The target was POC1 centriolar protein A, from Spiralia.

Target sequence: MSALEDPYLERHFRGHRDVVTSVDFSPNMTQLASGSLDHNLMIWNFKAKMRAYRFVGHKDAVMCVRFSPSGHLVASASRDRTVRLWIPSVKGESTVFRAHTGTVRSVDFSSDGQAMVTASDDKTVKLWTVHRQKFMFSLTQHSNWVRTAKFSPDCRLVVSRQR

Starting nanobody, numbered sequentially along its chain: QVQLQESGGGLVQAGGSLRLSCAASGITISGNILAWYRQTPGKQRERIAIIATAVVAGYVDSVKGRFTISRDDAKNTMYLQMNSLIPEDTAVYYCNLIMYRGLDPTDFWGRGTQVTVSS

Structure prediction before any mutation:
Amino acid sequence: MSALEDPYLERHFRGHRDVVTSVDFSPNMTQLASGSLDHNLMIWNFKAKMRAYRFVGHKDAVMCVRFSPSGHLVASASRDRTVRLWIPSVKGESTVFRAHTGTVRSVDFSSDGQAMVTASDDKTVKLWTVHRQKFMFSLTQHSNWVRTAKFSPDCRLVVSRQR
Amino acid sequence: QVQLQESGGGLVQAGGSLRLSCAASGITISGNILAWYRQTPGKQRERIAIIATAVVAGYVDSVKGRFTISRDDAKNTMYLQMNSLIPEDTAVYYCNLIMYRGLDPTDFWGRGTQVTVSS
């Protein structure tokens, strides 16, 4: 979910220095992930005495954040043309891969957690394995930026284009 | 002084509906996480719904499809629309606001409002 799709998305998630572009709840609703134009992710915890964590690594704005279906991973898509995978329960380095030649606007996990889909200003939608982040397949849009790509609950691809 | 005040509870027949409100004073709800909890006697208070933005919300399975959490930041108020109520929904309902200052969370709670669903 981006700020452009959510009219009430607040830049007041304290801990970010710029507009929050995307938020997502963990599957068990104990955590929230947020991404921002300030290049950072935050993981917010809803148990007493648990602090939020800041994850630094992207070199440009974070456009989209998503939890895996198990809650074990968070994926982030960035204007730096990469996707990063984070373990939200531990401080550590992310796994990074160059997904596109332009801004990565969205990332989503398949419901079984085995695949990811990415959409980009480079006019493509790409599929990746979660394990080892191997490229699987690309769909090429011939005329417009691809704004989002998602899996539906039945694991079909849903693609939205910017006109 | 921060205060959260629930209203809208009461007695309702099974299959009926109620709308709970949580009005905040001394703090703005904008930019903060809000949730509804409920508690039955002898059990732990459980979170049943949580909302981060007007469109980003989560629900436990027992209320999904029947309850809708919402917020009106202009009125500084959160709501819970409860439809298709069943006797198992009988509980005290509490509103909760989680505020972060930097990385440190602070919880605020309302006093609770009783919902009783008769068969």
């Amino acid at each position: 979910m981006s700020a452009l799709e959510d009219p009430y998305l607040e830049r007041h998630f304290r801990g970010h220095r710029d507009v929050v572009t995307s938020v997502d709840f963990s599957p068990n609703m104990t955590q929230l992930a947020s991404g921002s134009l300030d290049h950072n992710l935050m993981i917010w915890n809803f148990k007493a005495k648990m602090r939020a964590y800041r994850f630094v690594g992207h070199k440009d704005a974070v456009m989209c954040v998503r939890f895996s279906p198990s809650g074990h991973l968070v994926a982030s898509a960035s204007r730096d043309r990469t996707v990063r995978l984070w373990i939200p329960s531990v401080k550590g380095e992310s796994t990074v891969f160059r997904a596109h030649t332009g801004t990565v606007r969205s990332v989503d996990f398949s419901s079984d957690g085995q695949a990811m889909v990415t959409a980009s200003d480079d006019k493509t939608v790409k599929l990746w394995t979660v394990h080892r982040q191997k490229f699987m397949f690309s769909l090429t849009q011939h005329s417009n930026w691809v704004r989002t790509a998602k899996f539906s609950p039945d694991c079909r691809l849903v693609v939205s284009r910017q006109r | 002084q921060v205060q959260l005040q629930e209203s809208g509870g009461g007695l309702v027949q099974a299959g009926g509906s109620l709308r709970l409100s949580c009005a905040a004073s001394g703090i703005t709800i904008s930019g903060n996480i809000l949730a509804w909890y409920r508690q039955t006697p002898g059990k732990q208070r459980e979170r049943i719904a949580i909302i981060a933005t007007a469109v980003v919300a989560g629900y436990v399975d027992s209320v999904k499809g029947r309850f809708t959490i919402s917020r009106d930041d202009a009125k500084n108020t959160m709501y819970l629309q409860m439809n298709s109520l069943i006797p198992e929904d009988t509980a005290v309902y509490y509103c909760n606001l989680i505020m972060y200052r930097g990385l440190d969370p602070t919880d605020f709670w309302g006093r609770g409002t009783q919902v009783t669903v008769s068969s």

All structures and effects on binding were computed rather than measured.

## Variant 1: D104P

The CDR3 mutation D104P was predicted to weaken binding. D104 had formed a salt bridge with target R51, whereas the proline variant could not be placed reliably on the target. Proline restricts the backbone and may have distorted the loop, so the lost charge was not necessarily the cause. The starting design remained the parent sequence.

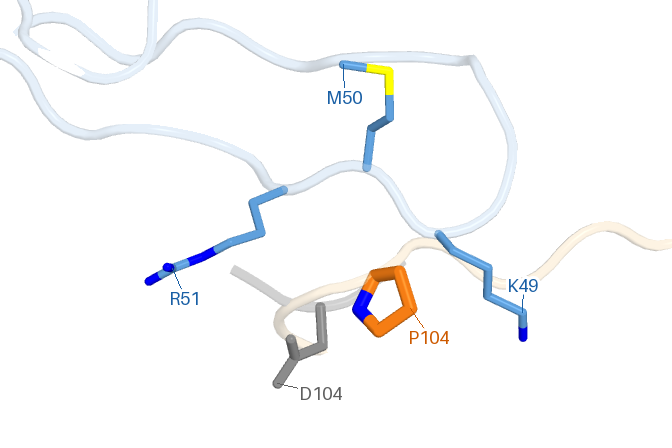
D104P beside target K49, M50 and R51, with the old side chain in gray, the new one in orange and target residues in blue. Dashes in these pictures mark polar contacts in a single prediction; only those that persist from model to model count as bonds in the text.

## Variant 2: D107H

Predicted binding was essentially unchanged by D107H, also in CDR3. The aspartate had no persistent partner, and histidine added a hydrogen bond to the backbone of target F46. That bond alone brought no clear benefit, and the mutation was not adopted.

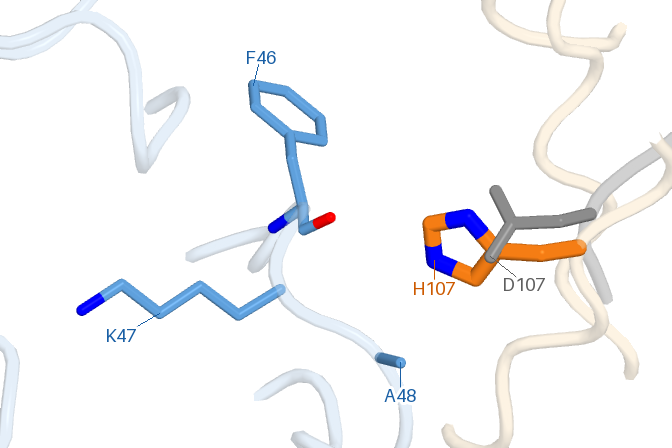
D107H with target F46, K47 and A48.

## Variant 3: Y100L and P105K

Together, Y100L and P105K in CDR3 were computed to be favorable. Y100 had rested against target W44 and A52 and hydrogen-bonded to the N45 backbone; leucine instead lay against target F13 and W44, an aromatic surface suited to a nonpolar side chain. Position 105 exchanged target M50 for F46. In CDR2, T53 and V55 lost contact with target D6, and T53 also with L9. Neither mutation could be credited separately, and both entered the parent sequence.

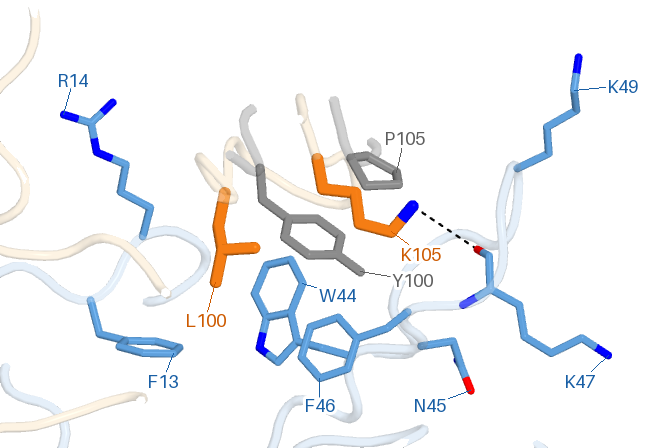
Y100L and P105K among target residues including F13, W44, N45 and F46.

## Variant 4: I51W

The variant carrying I51W in CDR2 was predicted to bind worse and was discarded. I51 had only grazed target F25, and with tryptophan no dependable binding arrangement emerged. The bulky ring may have disturbed its binder neighbors I50 and A52, both of which lay against F25.

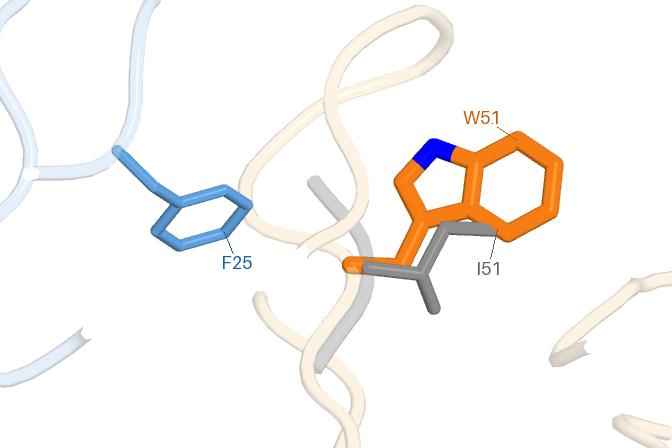
I51W near target F25, with the variant superimposed on the parent's pose.

## Variant 5: G31N, G58R and D107H

With G31N in CDR1, G58R in CDR2 and D107H in CDR3, predicted binding was much stronger. G58 had scarcely reached target F25 and M29. Arginine formed a salt bridge with target D24, hydrogen-bonded to the F25 backbone and lay along F25, S26, P27 and M29, a stretch suited to a long side chain with a positive tip. N31 replaced glancing contacts with a hydrogen bond to the backbone of target E10, and H107 again bonded to that of F46.

Arginine seemed the likeliest main contributor, particularly as D107H alone had been neutral, but its effect was not isolated. All three mutations were carried forward.

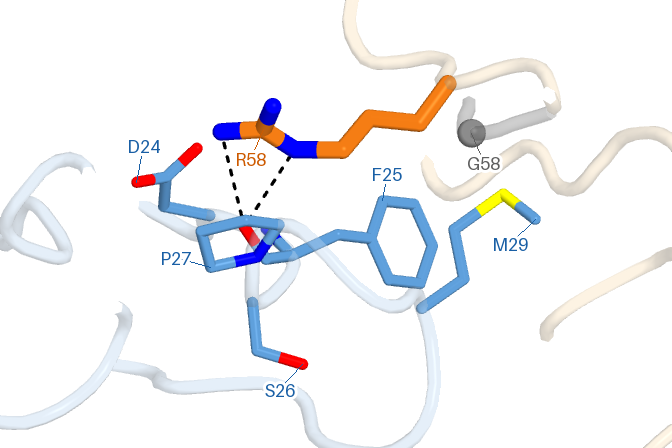
G58R with target D24, F25, S26, P27 and M29.

## Variant 6: I50T, L100W and H107F

Combining I50T in CDR2 with L100W and H107F in CDR3 was computed to be highly unfavorable. No reliable complex was obtained, so any explanation was tentative. Threonine offered less nonpolar surface where I50 had met target F25, M29 and F46; tryptophan may have crowded target F13 and W44; and the phenylalanine side chain could not hydrogen-bond to the F46 backbone. The parent sequence was retained.

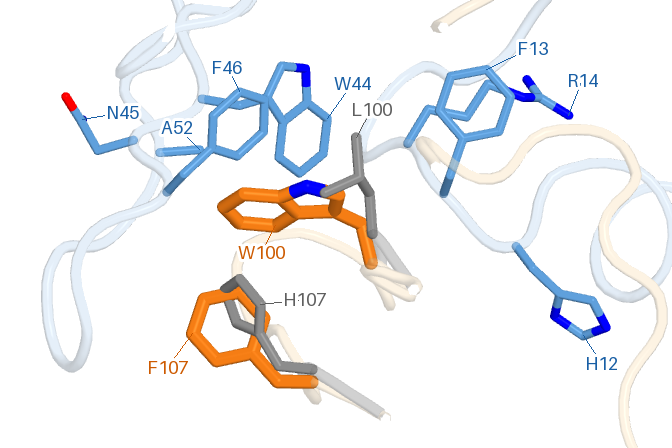
L100W and H107F superimposed on the parent's pose, near target residues including F13, W44 and F46.

## Variant 7: A52G

A52G in CDR2 was expected to hurt binding severely and was rejected. The binder's alanine had sat against target F25, and the glycine variant had no well-defined position on the target. Removing the methyl group may have both left a gap and loosened the loop.

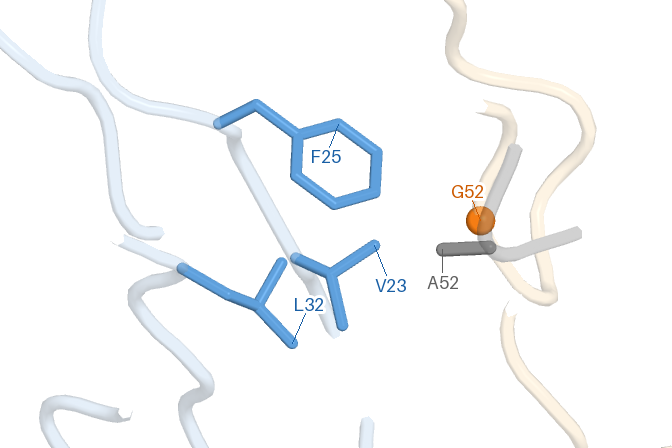
Binder mutation A52G with target V23, F25 and L32.

## Variant 8: L103G and K105M

The CDR3 pair L103G and K105M gave far weaker predicted binding. Glycine preserved the main-chain hydrogen bond with target A52 but lost leucine's packing against R51 and A52. In the parent sequence, K105 by now hydrogen-bonded to the backbone of target N45, K47 and M50. Methionine, whose side chain has no donor, kept only packing against N45 and F46. Either loss could have mattered, and neither mutation was kept.

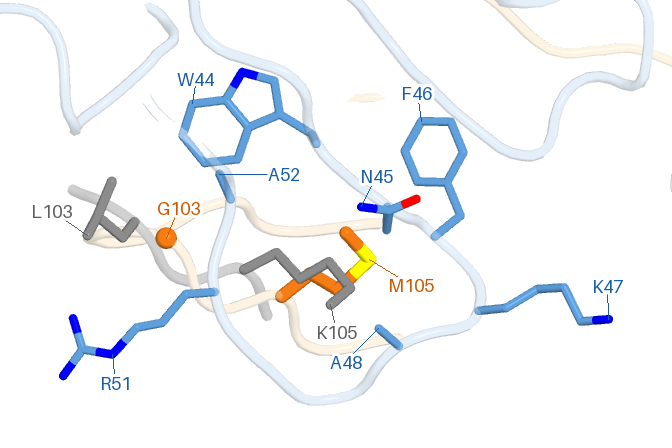
L103G and K105M with target residues including N45, F46, K47, R51 and A52.

## Variant 9: K105F

On its own, K105F was computed to be unfavorable. Like methionine, phenylalanine touched target N45 and F46 without making lysine's hydrogen bonds. Binder I98 also lost contact with target F46, and D104 its salt bridge with target R51. This suggested that the site preferred an amino group able to engage backbone carbonyls over nonpolar bulk, and lysine stayed.

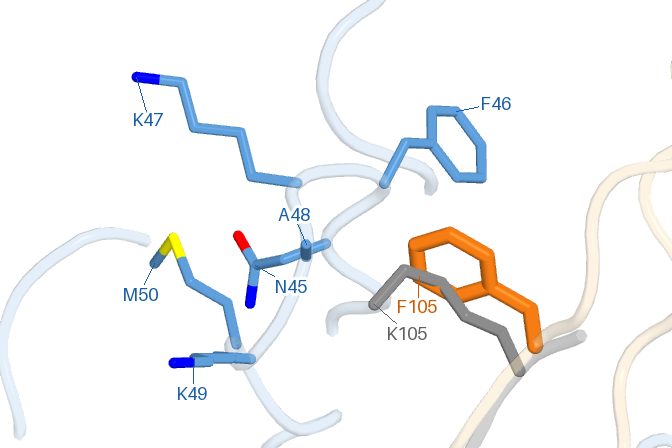
K105F beside the target loop from N45 to M50.

## Variant 10: D104G

The D104G variant was predicted to bind better and became the parent sequence. Glycine gave up the salt bridge with target R51 and only brushed W44, while binder L103 also lost contact with R51. Elsewhere, binder N31 and T53 gained packing against target H12 and L9, respectively. The salt bridge thus appeared dispensable. Since proline and glycine both removed it, with opposite outcomes, backbone freedom probably mattered more at this CDR3 position.

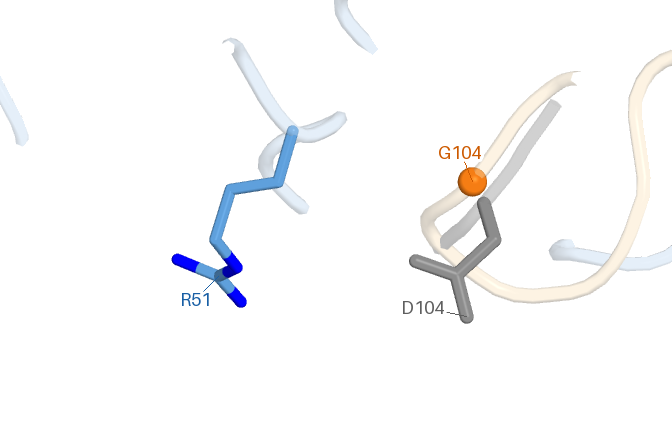
D104G with target R51.

## Variant 11: A54V, G102A and L103W

A54V in CDR2, together with G102A and L103W in CDR3, was expected to hurt binding greatly. Position 54 had no stable partner before or after, and position 102 remained in marginal contact. Tryptophan, however, lost leucine's packing and main-chain hydrogen bond with target A52 and merely skimmed R51. Binder N31, T53 and K105 lost packing too. Added bulk may have displaced CDR3, although no single mutation could be blamed. The variant was set aside.

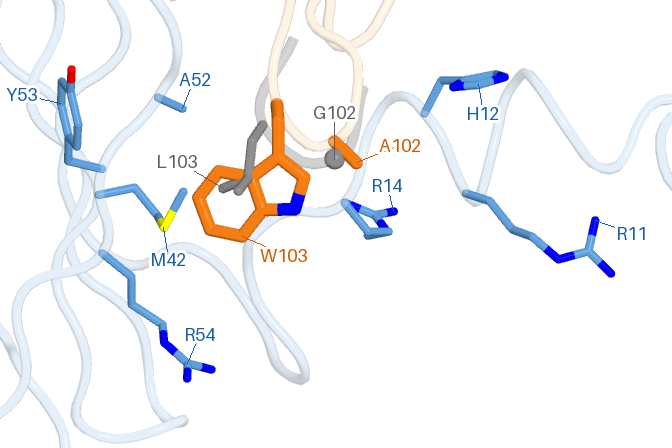
G102A and L103W with target residues including H12, R14, M42 and A52.

## Variant 12: A54K, V55D and A57S

The CDR2 mutations A54K, V55D and A57S strengthened predicted binding, and all joined the parent sequence. Position 54 still had no lasting contact, D55 gave up valine's packing against target M1, and S57 touched F25 as lightly as alanine had. Binder I33 gained contact with target L32, while T53 lost target L9. These small shifts did not explain the improvement.

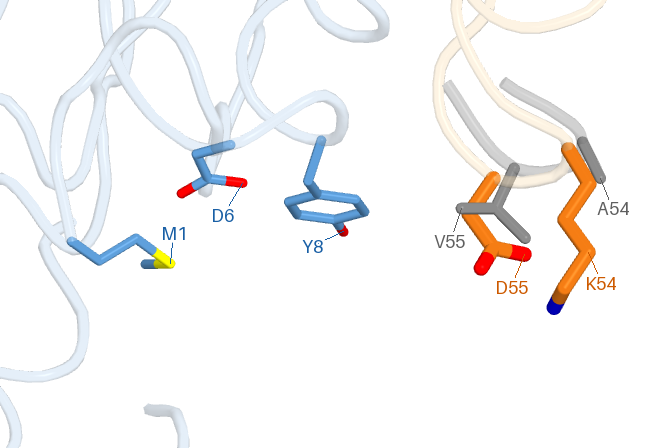
A54K and V55D with target M1, D6 and Y8.

## Variant 13: M99R, L100Y and K105P

Introducing M99R alongside the CDR3 reversions L100Y and K105P was computed to be unfavorable. Neither residue at position 99 engaged the target steadily. Tyrosine regained its hydrogen bond to target N45 but traded F13 for F46, and proline kept only the F46 contact. The loss of lysine's hydrogen bonds was again a plausible cause, though not separable from the other changes. The parent sequence stood.

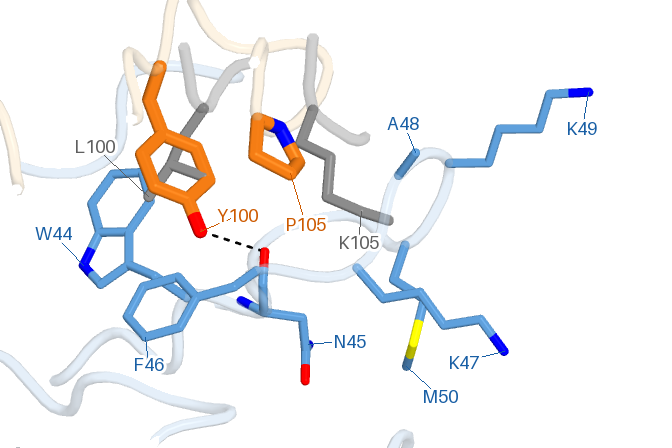
L100Y and K105P beside target residues W44 to M50.

## Variant 14: I33M

With I33M in CDR1, the nanobody was predicted to bind far worse. Isoleucine had fitted against target F13, F25 and L32. Methionine kept the latter two but met F46 instead of F13, while binder I98 lost its own contact with F46. The branched isoleucine, which was retained, probably matched this hydrophobic surface more closely than a longer, flexible chain.

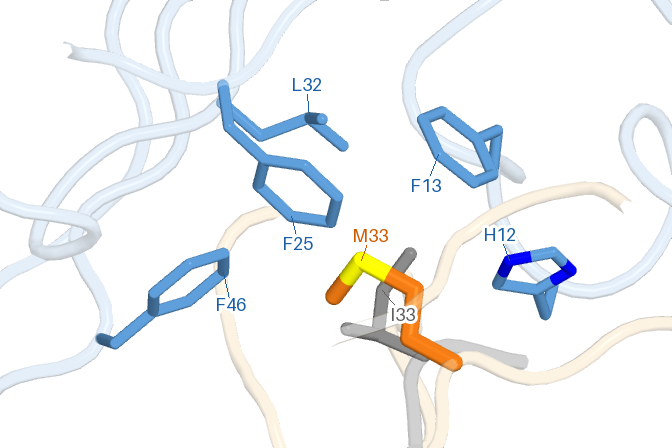
I33M with target H12, F13, F25, L32 and F46.

## Variant 15: L100F, L103G and H107E

After the CDR3 mutations L100F, L103G and H107E, predicted binding was weaker. Like tyrosine, F100 contacted target W44 and F46 but not F13. G103 lost both packing and the main-chain bond with target A52, and E107 lost histidine's bond to F46. Binder K105 gained a bond to the target backbone at F46 but lost those at N45 and K47. The cause could have lain at any of these sites, and none of the mutations was adopted.

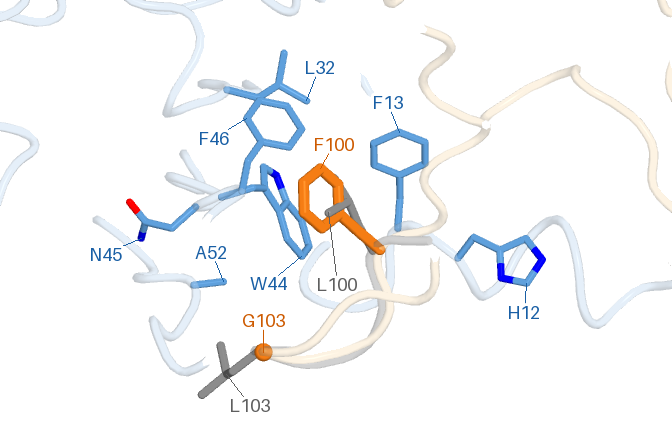
L100F and L103G with target residues including F13, W44, F46 and A52.

## The final design and the target's preferences

The best design was variant 12, which carried G31N, A54K, V55D, A57S, G58R, Y100L, D104G, P105K and D107H. It was predicted to bind far better than the starting nanobody, with a confidently modelled interface.

Final sequence: QVQLQESGGGLVQAGGSLRLSCAASGITISNNILAWYRQTPGKQRERIAIIATKDVSRYVDSVKGRFTISRDDAKNTMYLQMNSLIPEDTAVYYCNLIMLRGLGKTHFWGRGTQVTVSS

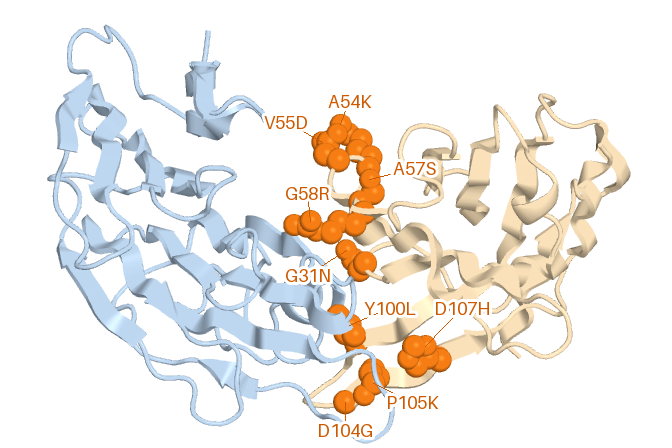
The final complex, with the target in pale blue, the binder in pale orange and side chains differing from the start as orange spheres.

The predictions favored closely fitted aliphatic side chains against the target's hydrophobic surface of F13, F25, L32, W44 and F46. Binder I33, I50, A52, V56, I98 and L100 supplied them, with single mutations directly supporting isoleucine at 33 and alanine at 52.

Around this core, the predictions favored long, basic hydrogen-bond donors: arginine at 58 for target D24 and the adjoining backbone, and lysine at 105 for the backbone of target N45, K47 and M50. Leucine at 103 paired with target A52, and flexible glycine was preferred at 104, even at the cost of a salt bridge. Support for R58, L100 and L103 came only from combined mutations. The changes to avoid were proline at 104, tryptophan at 51 and nonpolar residues at 105, and, less certainly, aromatic rings at 100, threonine at 50, and glycine or tryptophan at 103.